# Substitutions in a nanobody designed against an Fe-S-cluster containing protein

The target was an Fe-S-cluster containing protein from Pseudomonadota.

Target sequence: MQSVPTESAHTLPAGTFGAWLKSTRASLQGEGGSDVPCGDCVGCCVSSYFIPLRPKDTAALHEIPAKFLSATQPRGNWVMGYRDDGTCPMLRDRKCSIYAHRPQTCRDYDCRVFAAAGMEAGGPDKSVINERVRAWRFTYADEADHAAHRAVQAAATFIREKREHFPGGRAPTAPTGVAVLAVKVYELFLDEAAERRDAEALAADVVKMARAFDAASTDLR

Starting nanobody, numbered sequentially along the chain: EVQLLESGGGLVQPGGSLRLSCAASGRTDDFYLMGWFRQAPGKGREFVATIIVSDGSTYYGDSVKGRFTISRDNSKNTAYLQMNSLRAEDTAVYYCAAAGLFSLLGLGPGAYDYWGQGTQVTVSS

Co-folded model of the target and the binder:
């Protein structure tokens, strides 16, 4: 293993954690999309993702050749699959050829959420985006930012490890769902004693807080 | 409520075949993907196969291409995984999964929001 600072050469600034968390929570409630500082990154475009397209994605639906789209239910919705090598059909010369008109799904995807939650984006078929996720580095304005980050990580850990204690056994298992739920409910985990609470009681509170978070949202989808 | 129920797991010898079934019930009208994942002891969950509900297009993980086939019976809301040329490394719990367009958790690409309880497949001589 190299002892040279390869990690420094591959690190990317994620922004201040508190600012990122505030912006991300607002976006999840329908207050705009993410402004991810991706630069030249196409990690999600090469990671074998299915991209749903909604009726409101009119520009993307006009730009994407019909041969790359599968109509789905309800009528007016579509999905774009990926090539045999796991890349998006709209990727050209290492860039999204429709970046200005990309589907809302792509505009909303912020892989920094996995770095915040202390998780990978997926298994071996997501190796390229997992490298990107490991490269993100947050900065912290104060101790409150540090505490919030630890709380998001603790929430994600609880959701993954205590799944059976959720009402009806219903906790997300997909990495995106786990990380997003952790961001919604991190406040329950600001008290470091939270994970010593009764797991069924804590899981019930997680569900209650997530529902309250979602009830406050503006549905712009 | 949506429920996914896997069946067809069991013990099989190397080189053998097995067919898994996943029956979906409840409100399934917004499903756009149905698929299979697997998890061996001590490992992360691995993508196996997915089918696009509307047109039957199929996608496979590299480790199973050419050996496994996913299919779907639209009239029964059931997905199948035909597993041929099984190897010891295919031993895992196999999970059926589905992605819905209206799930609150499905804002990201390819987010499978619904999961079954899993069925054990063991490949051993």
């Amino acid at each position: 293993m190299q002892s040279v600072p390869t990690e420094s050469a591959h690190t990317l600034p994620a922004g201040t954690f508190g600012a990122w968390l505030k912006s991300t929570r607002a976006s999840l409630q329908g207050e705009g999309g993410s402004d991810v500082p991706c630069g030249d990154c196409v990690g999600c475009c090469v990671s074998s993702y299915f991209i749903p397209l909604r009726p409101k994605d009119t520009a993307a639906l006009h730009e994407i050749p019909a041969k790359f789209l599968s109509a789905t239910q309800p009528r007016g919705n579509w999905v774009m699959g990926y090539r045999d090598d796991g890349t998006c059909p709209m990727l050209r010369d290492r860039k999204c050829s429709i970046y200005a008109h990309r589907p809302q799904t792509c505009r909303d995807y912020d892989c920094r959420v996995f770095a915040a939650a202390g998780m990978e984006a997926g298994g071996p078929d997501k190796s390229v985006i997992n490298e990107r996720v490991r490269a993100w580095r947050f900065t912290y304005a104060d101790e409150a930012d540090h505490a919030a980050h630890r709380a998001v990580q603790a929430a994600a850990t609880f959701i993954r490890e205590k799944r059976e204690h959720f009402p009806g056994g219903r906790a997300p298992t997909a990495p995106t769902g786990v990380a997003v739920l952790a961001v919604k409910v991190y406040e329950l985990f600001l008290d470091e004693a939270a994970e010593r609470r009764d797991a069924e009681a804590l899981a019930a509170d997680v569900v209650k807080m997530a529902r309250a978070f979602d009830a406050a949202s503006t549905d712009l989808r | 409520e949506v429920q996914l129920l896997e069946s067809g797991g069991g013990l099989v010898q190397p080189g053998g075949s097995l067919r898994l079934s996943c029956a979906a019930s409840g409100r399934t009208d917004d499903f756009y993907l149905m698929g299979w994942f697997r998890q061996a002891p001590g490992k992360g969950r691995e993508f196996v196969a997915t089918i696009i509900v509307s047109d039957g297009s199929t996608y496979y993980g590299d480790s199973v291409k050419g050996r496994f086939t996913i299919s779907r019976d639209n009239s029964k809301n059931t997905a199948y995984l035909q597993m041929n040329s099984l190897r010891a490394e295919d031993t895992a719990v196999y999970y059926c999964a589905a992605a819905g367009l209206f799930s609150l958790l499905g804002l990201g690409p390819g987010a499978y929001d619904y999961w079954g309880q899993g069925t054990q497949v063991t490949v051993s001589s």

All structures were modeled, and every effect on binding is a prediction rather than a measurement.

## 1. Phe102Tyr

Phe102Tyr, in CDR3, was predicted to bind better than the starting nanobody and became the working design. Both rings packed against target Pro74. The added hydroxyl had no evident partner, so the contacts did not explain the gain.

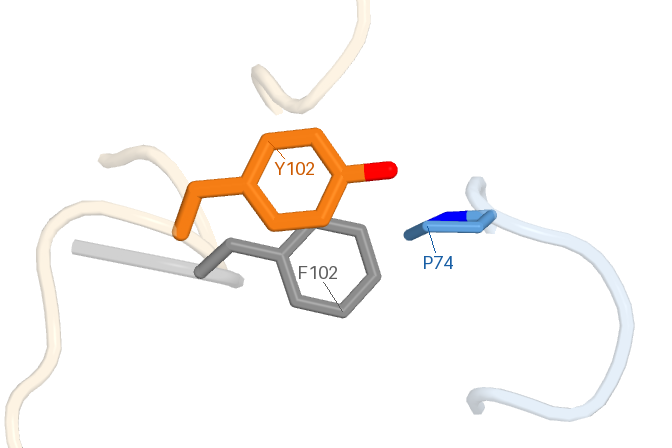
Phe102Tyr beside target Pro74, with the old side chain in gray, the new one in orange and the target in blue. In every panel, a dashed line is a polar contact in that particular model; some don't hold up in repeat predictions, and the text doesn't count them.

## 2. Leu33Ala

Predicted binding was far weaker with Leu33Ala in CDR1. Leucine had rested against target Phe50, whereas the mutant could not be placed reliably on the target. Alanine was probably too short to cover that aromatic ring.

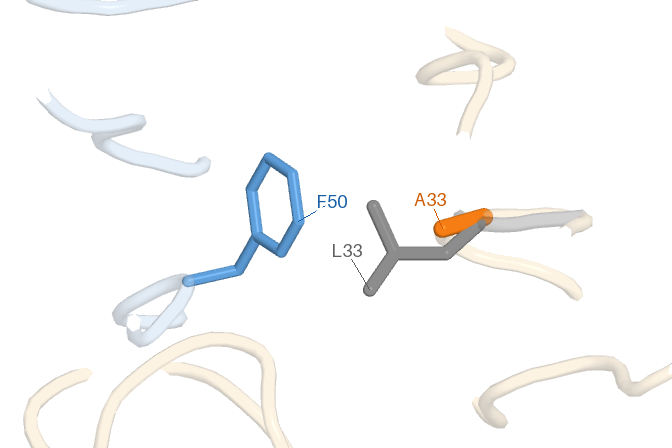
Leu33Ala overlaid on the working design's pose, next to target Phe50.

## 3. Ile52Ser/Tyr59Met/Pro109Ile

Ile52Ser/Tyr59Met/Pro109Ile was predicted to diminish binding sharply. In CDR2, Ile52 had contacted target Phe50, Ser70 and Val79, and Tyr59 target Phe50, Gly81 and Tyr82. CDR3's Pro109 had lain against target Tyr49, Thr105 and Tyr109. No dependable binding mode emerged, perhaps because the hydrophobic cover around Phe50 had thinned, though no single substitution could be blamed.

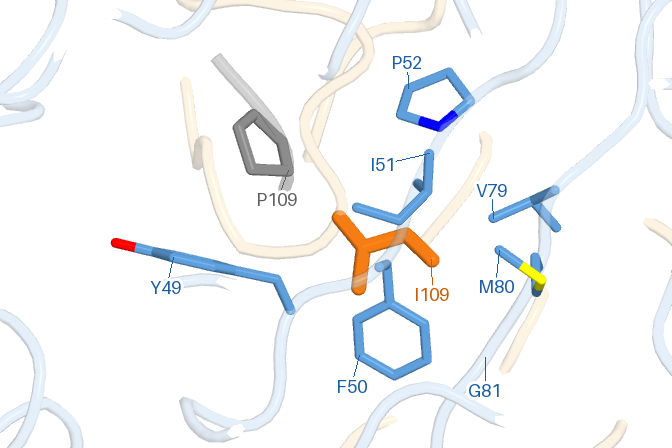
Pro109Ile superimposed on the earlier pose, near target Tyr49, Phe50, Ile51 and Pro52.

## 4. Tyr59Gly/Leu101Glu/Asp113Arg

Predicted affinity decreased greatly with Tyr59Gly/Leu101Glu/Asp113Arg, and the mutant's placement was uncertain. Glycine removed the Tyr59 ring from target Phe50, Gly81 and Tyr82. In CDR3, glutamate put a charge where Leu101 had met target Pro52 and Asn77, while Asp113 had only grazed target Thr173. Lost packing and an ill-placed charge were both plausible causes.

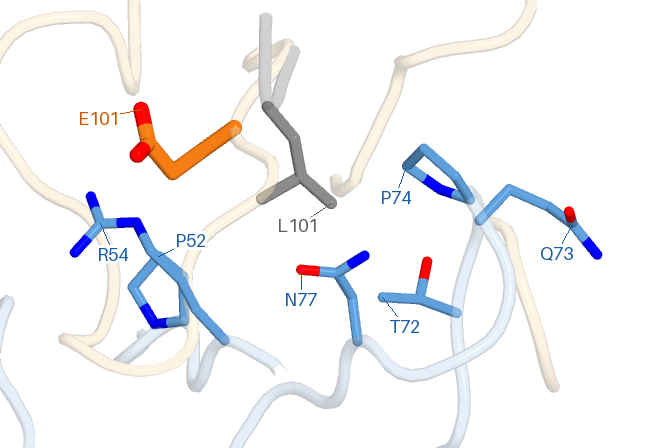
Leu101Glu overlaid on the earlier pose, with target Pro52, Pro74 and Asn77.

## 5. Tyr102Ser/Pro109Leu/Tyr112Phe

The CDR3 mutant Tyr102Ser/Pro109Leu/Tyr112Phe was predicted to bind worse than the working design. Ser102 lost the contact with target Pro74, while Leu109 kept proline's partners and added target Ile51. Phe112 still brushed target Ala174 but no longer Phe50, and binder Ser54 stopped packing against target Thr72. The losses apparently outweighed the added contact.

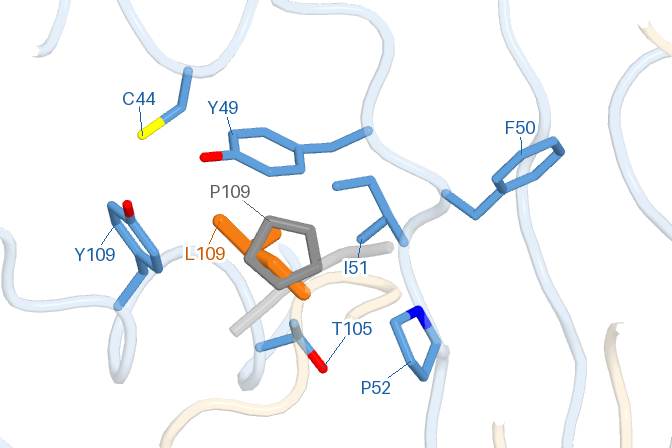
Pro109Leu among target Tyr49, Ile51, Thr105 and Tyr109.

## 6. Pro109His

Pro109His alone made predicted binding much weaker. Histidine retained target Thr105 and Tyr109 but lost Tyr49, and a new contact between binder Leu107 and target Val113 did not compensate. This largely aromatic patch seemed to suit compact, rigid proline better than a larger, polar ring.

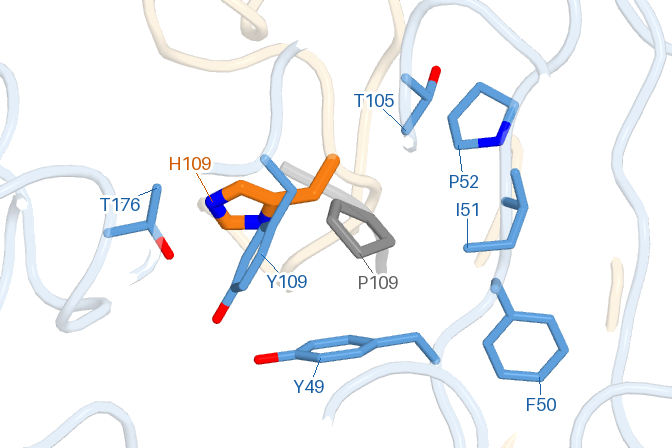
Pro109His with target Tyr49, Thr105 and Tyr109.

## 7. Tyr32Phe

With Tyr32Phe in CDR1, predicted affinity decreased steeply. Tyrosine had packed against target Pro52, Thr72 and Val79, but the mutant yielded no trustworthy complex. Only a hydroxyl had been removed, and it had shown no hydrogen bond to the target, leaving the size of the loss unexplained.

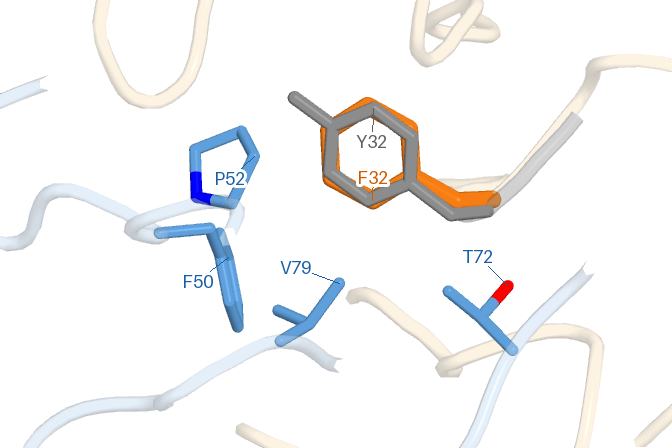
Tyr32Phe near target Pro52, Thr72 and Val79.

## 8. Asp55Ser/Leu105Trp/Leu107Ile

Asp55Ser/Leu105Trp/Leu107Ile was predicted to boost binding, and all three substitutions entered the working design. In CDR2, Ser55 preserved aspartate's hydrogen bond to target Ser70. In CDR3, Leu105 had lacked a consistent partner in the preceding design, whereas Trp105 reached target Ala171, Pro172 and Leu181. Binder residue 107 shifted its glancing contacts from target Thr105 and Thr176 to Pro52 and Arg54. The broad indole on a nonpolar patch was a likely contributor, but its effect was not isolated.

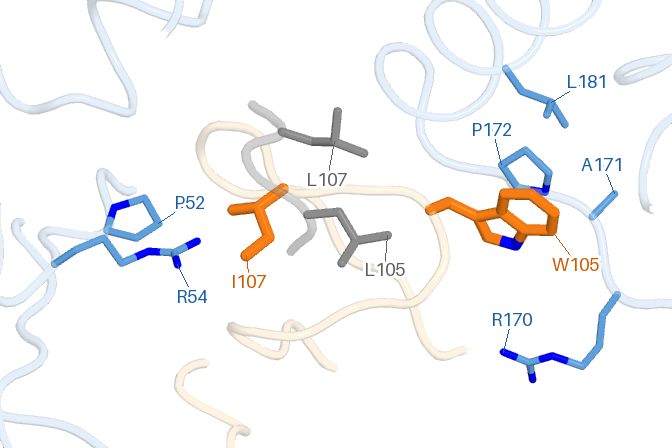
Leu105Trp and Leu107Ile, with the old binder laid onto the new pose, near target Pro52, Arg54, Ala171, Pro172 and Leu181.

## 9. Tyr32Leu

The Tyr32Leu mutant was predicted to bind far worse. Leucine held on to target Thr72 and Val79 but lost Pro52. Elsewhere, binder Leu101 gained target Thr72, and framework Trp115 lost its hydrogen bond to target Thr173. Together with Tyr32Phe, this suggested that neither hydrophobicity nor an aromatic ring alone could replace tyrosine.

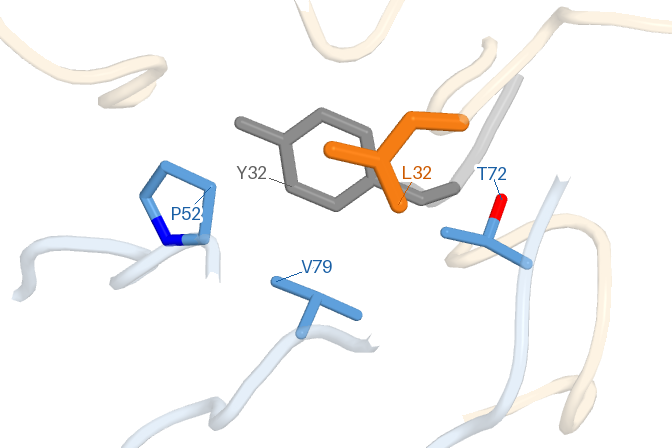
Tyr32Leu beside target Pro52, Thr72 and Val79.

## 10. Leu104Gly

Leu104Gly, in CDR3, left predicted binding essentially unchanged and was not retained. Leucine had only skimmed target Arg170, and glycine made no lasting contact, so this side chain probably contributed little.

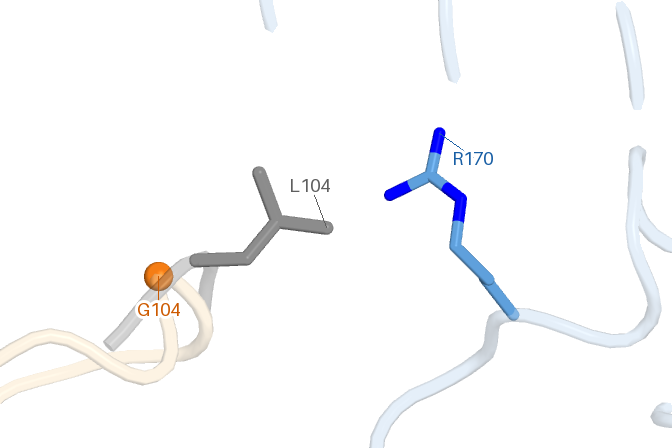
Leu104Gly next to target Arg170.

## 11. Leu33Ala/Tyr102Asp/Trp105Pro

Predicted binding was much weaker for Leu33Ala/Tyr102Asp/Trp105Pro. The substitutions removed side chains that had covered target Phe50, Pro74 and the Ala171, Pro172 and Leu181 patch, respectively, and no reliable pose remained. Because Leu33Ala had caused a large loss alone, the cost of the other two was unknown.

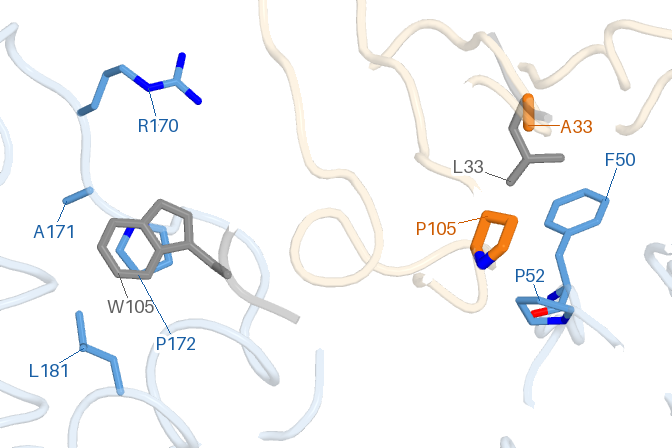
Trp105Pro and Leu33Ala overlaid on the earlier pose, with target Phe50, Ala171, Pro172 and Leu181.

## 12. Leu33Ala/Tyr102Phe/Trp105Phe

Leu33Ala/Tyr102Phe/Trp105Phe was predicted to diminish binding severely. Aromatic rings remained at the positions that had met target Pro74 and the Pro172 patch, yet the complex was again poorly defined. The simplest inference was that conservative choices there could not offset removing leucine from target Phe50.

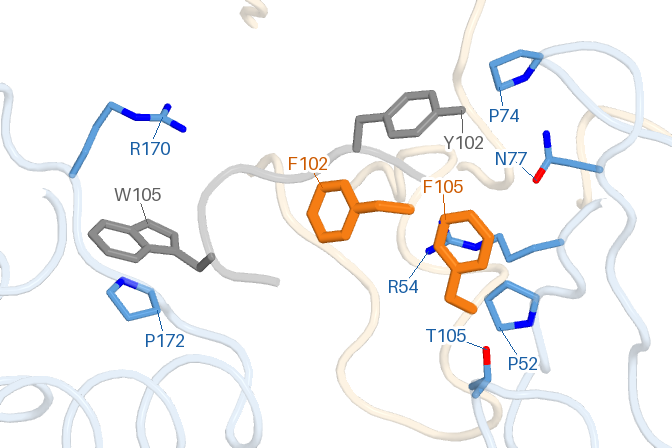
Trp105Phe and Tyr102Phe superimposed on the earlier pose, near target Pro74, Asn77, Arg170 and Pro172.

## 13. Thr50Ile/Ile107Glu/Pro109Gln

A large decrease in predicted affinity followed Thr50Ile/Ile107Glu/Pro109Gln. Framework Thr50 had contacted target Phe50, Ile107 had lightly touched target Pro52 and Arg54, and Pro109 had nestled against target Tyr49, Thr105 and Tyr109. The mutant had no convincing orientation. Polar glutamine may have fitted poorly, as histidine had, but the three effects could not be separated.

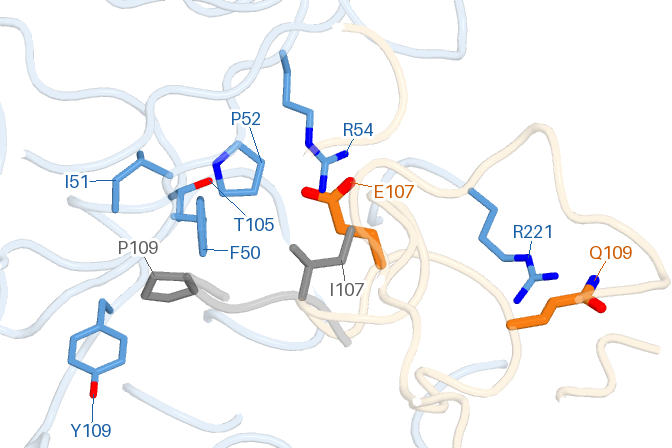
Pro109Gln and Ile107Glu overlaid on the earlier pose, with target Pro52, Arg54, Thr105 and Tyr109.

## 14. Leu33Lys

Leu33Lys was predicted to bind much worse than the working design. Lysine still lay against target Phe50, and binder Tyr102 gained a hydrogen bond to target Asn77. However, binder Ile52 and Ser54 lost their packing against target Val79 and Thr72, respectively. Considered alongside alanine, the result implied that this position needed both bulk and nonpolar character.

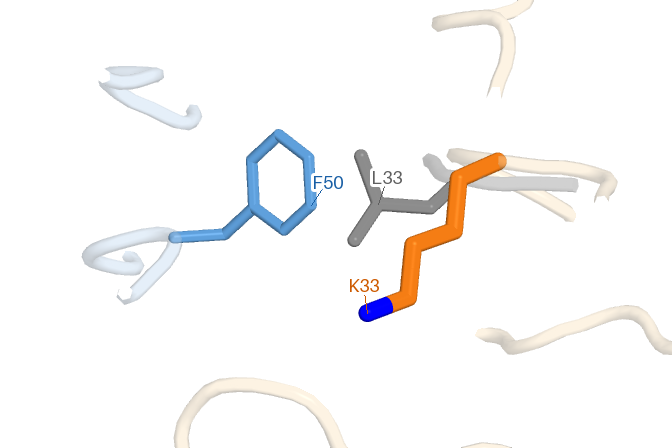
Leu33Lys beside target Phe50.

## 15. Tyr102Phe

Predicted affinity held about steady with the reversion Tyr102Phe, and the working design kept tyrosine. Either ring rested on target Pro74. Tyrosine's earlier advantage was not evident in this background, suggesting that the ring mattered more consistently than its hydroxyl.

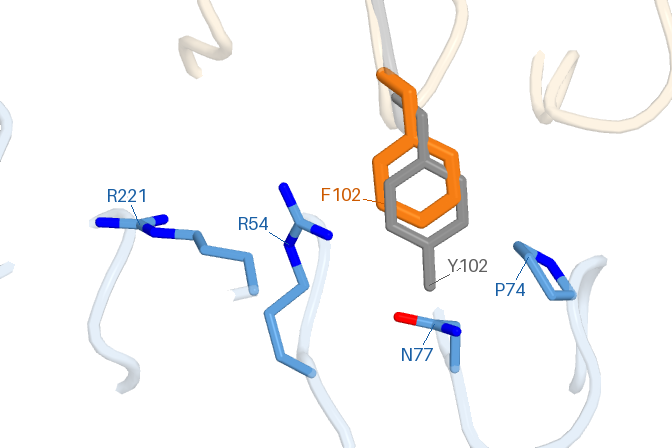
Tyr102Phe with target Arg54, Pro74 and Asn77.

## 16. Gly110Asp

Gly110Asp, in CDR3, made predicted binding stronger and was carried forward. Glycine had formed a backbone-to-backbone hydrogen bond with target Phe50. Aspartate preserved it and added a further hydrogen bond to that backbone, packing against target Tyr49 and a salt bridge with target Lys126. Pairing a carboxylate with these nearby groups probably outweighed the lost contact between binder Ser54 and target Thr72.

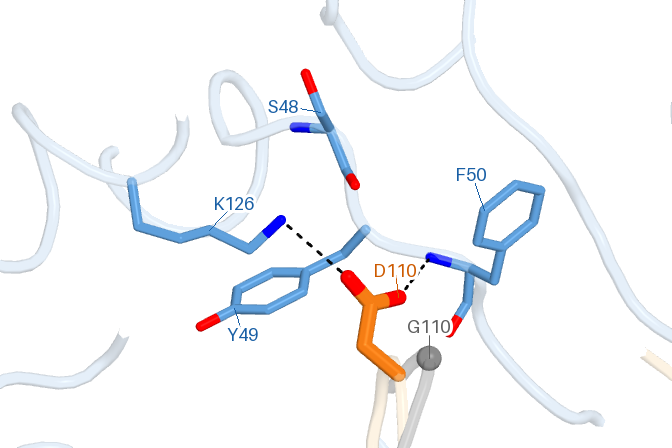
Gly110Asp among target Ser48, Tyr49, Phe50 and Lys126.

## 17. Asp30Ser/Phe31Ile/Asp110Phe

For Asp30Ser/Phe31Ile/Asp110Phe, predicted binding was weaker. In CDR1, Ser30 lost a faint contact with target Gln73, while residue 31 still grazed target Thr72. Phe110 kept none of aspartate's interactions. Binder Leu101 moved from target Pro74 to Pro52, binder Pro109 lost target Tyr49, and binder Tyr112 lost its backbone hydrogen bond to target Thr173. Removing the Asp110 network was the likeliest cause, although it was not tested alone.

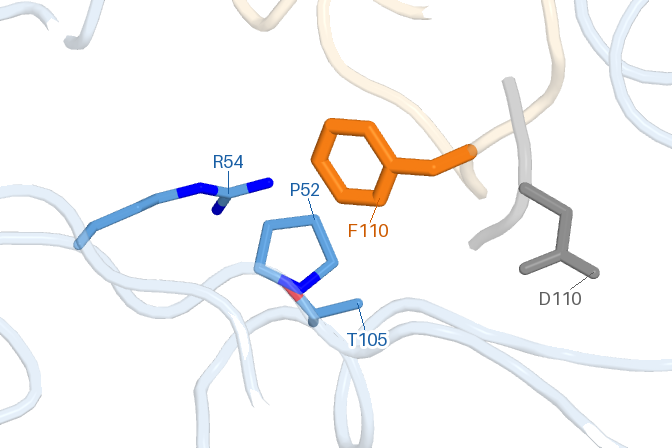
Asp110Phe, with the old binder laid onto the new pose, near target Pro52, Arg54 and Thr105.

## The final design and what the target favors

The best design was mutant 16, which carried Asp55Ser/Phe102Tyr/Leu105Trp/Leu107Ile/Gly110Asp. It was predicted to bind far better than the starting nanobody, with a confidently modeled interface.

Final sequence: EVQLLESGGGLVQPGGSLRLSCAASGRTDDFYLMGWFRQAPGKGREFVATIIVSSGSTYYGDSVKGRFTISRDNSKNTAYLQMNSLRAEDTAVYYCAAAGLYSLWGIGPDAYDYWGQGTQVTVSS

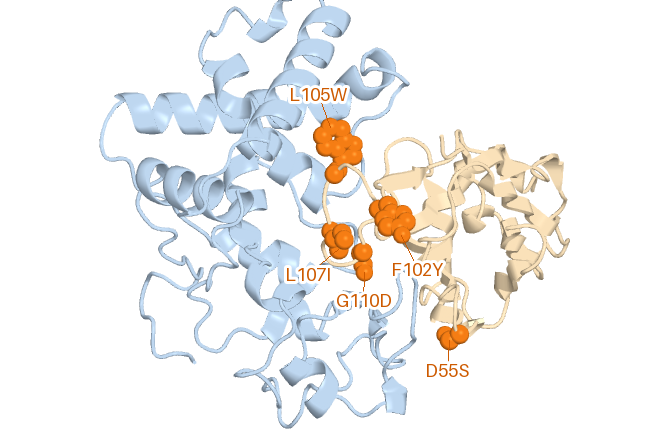
The whole final complex, with the target in pale blue, the binder in pale orange and side chains that differ from the start as orange spheres.

The predictions favored a binder that surrounded target Phe50 with Leu33, Thr50, Ile52 and Tyr59. Of these, only position 33 was tested alone, and it called for a sizeable nonpolar side chain. They also favored tyrosine specifically at binder position 32, against target Thr72 and Val79, and proline at 109, against target Tyr49, Thr105 and Tyr109.

Predicted gains came around that core. The preferred binder had aspartate at 110 to engage target Lys126 and the Phe50 backbone, and an aromatic ring at 102 over target Pro74. Tryptophan at 105, on target Ala171, Pro172 and Leu181, was favored as part of a set with Ser55 and Ile107.

The models argued against shrinking or charging binder Leu33, replacing Tyr32 even conservatively, or putting a polar side chain at 109. Less directly, the combined mutants cautioned against trimming the large CDR2 side chains or exchanging Asp110 for a bulky hydrophobic residue.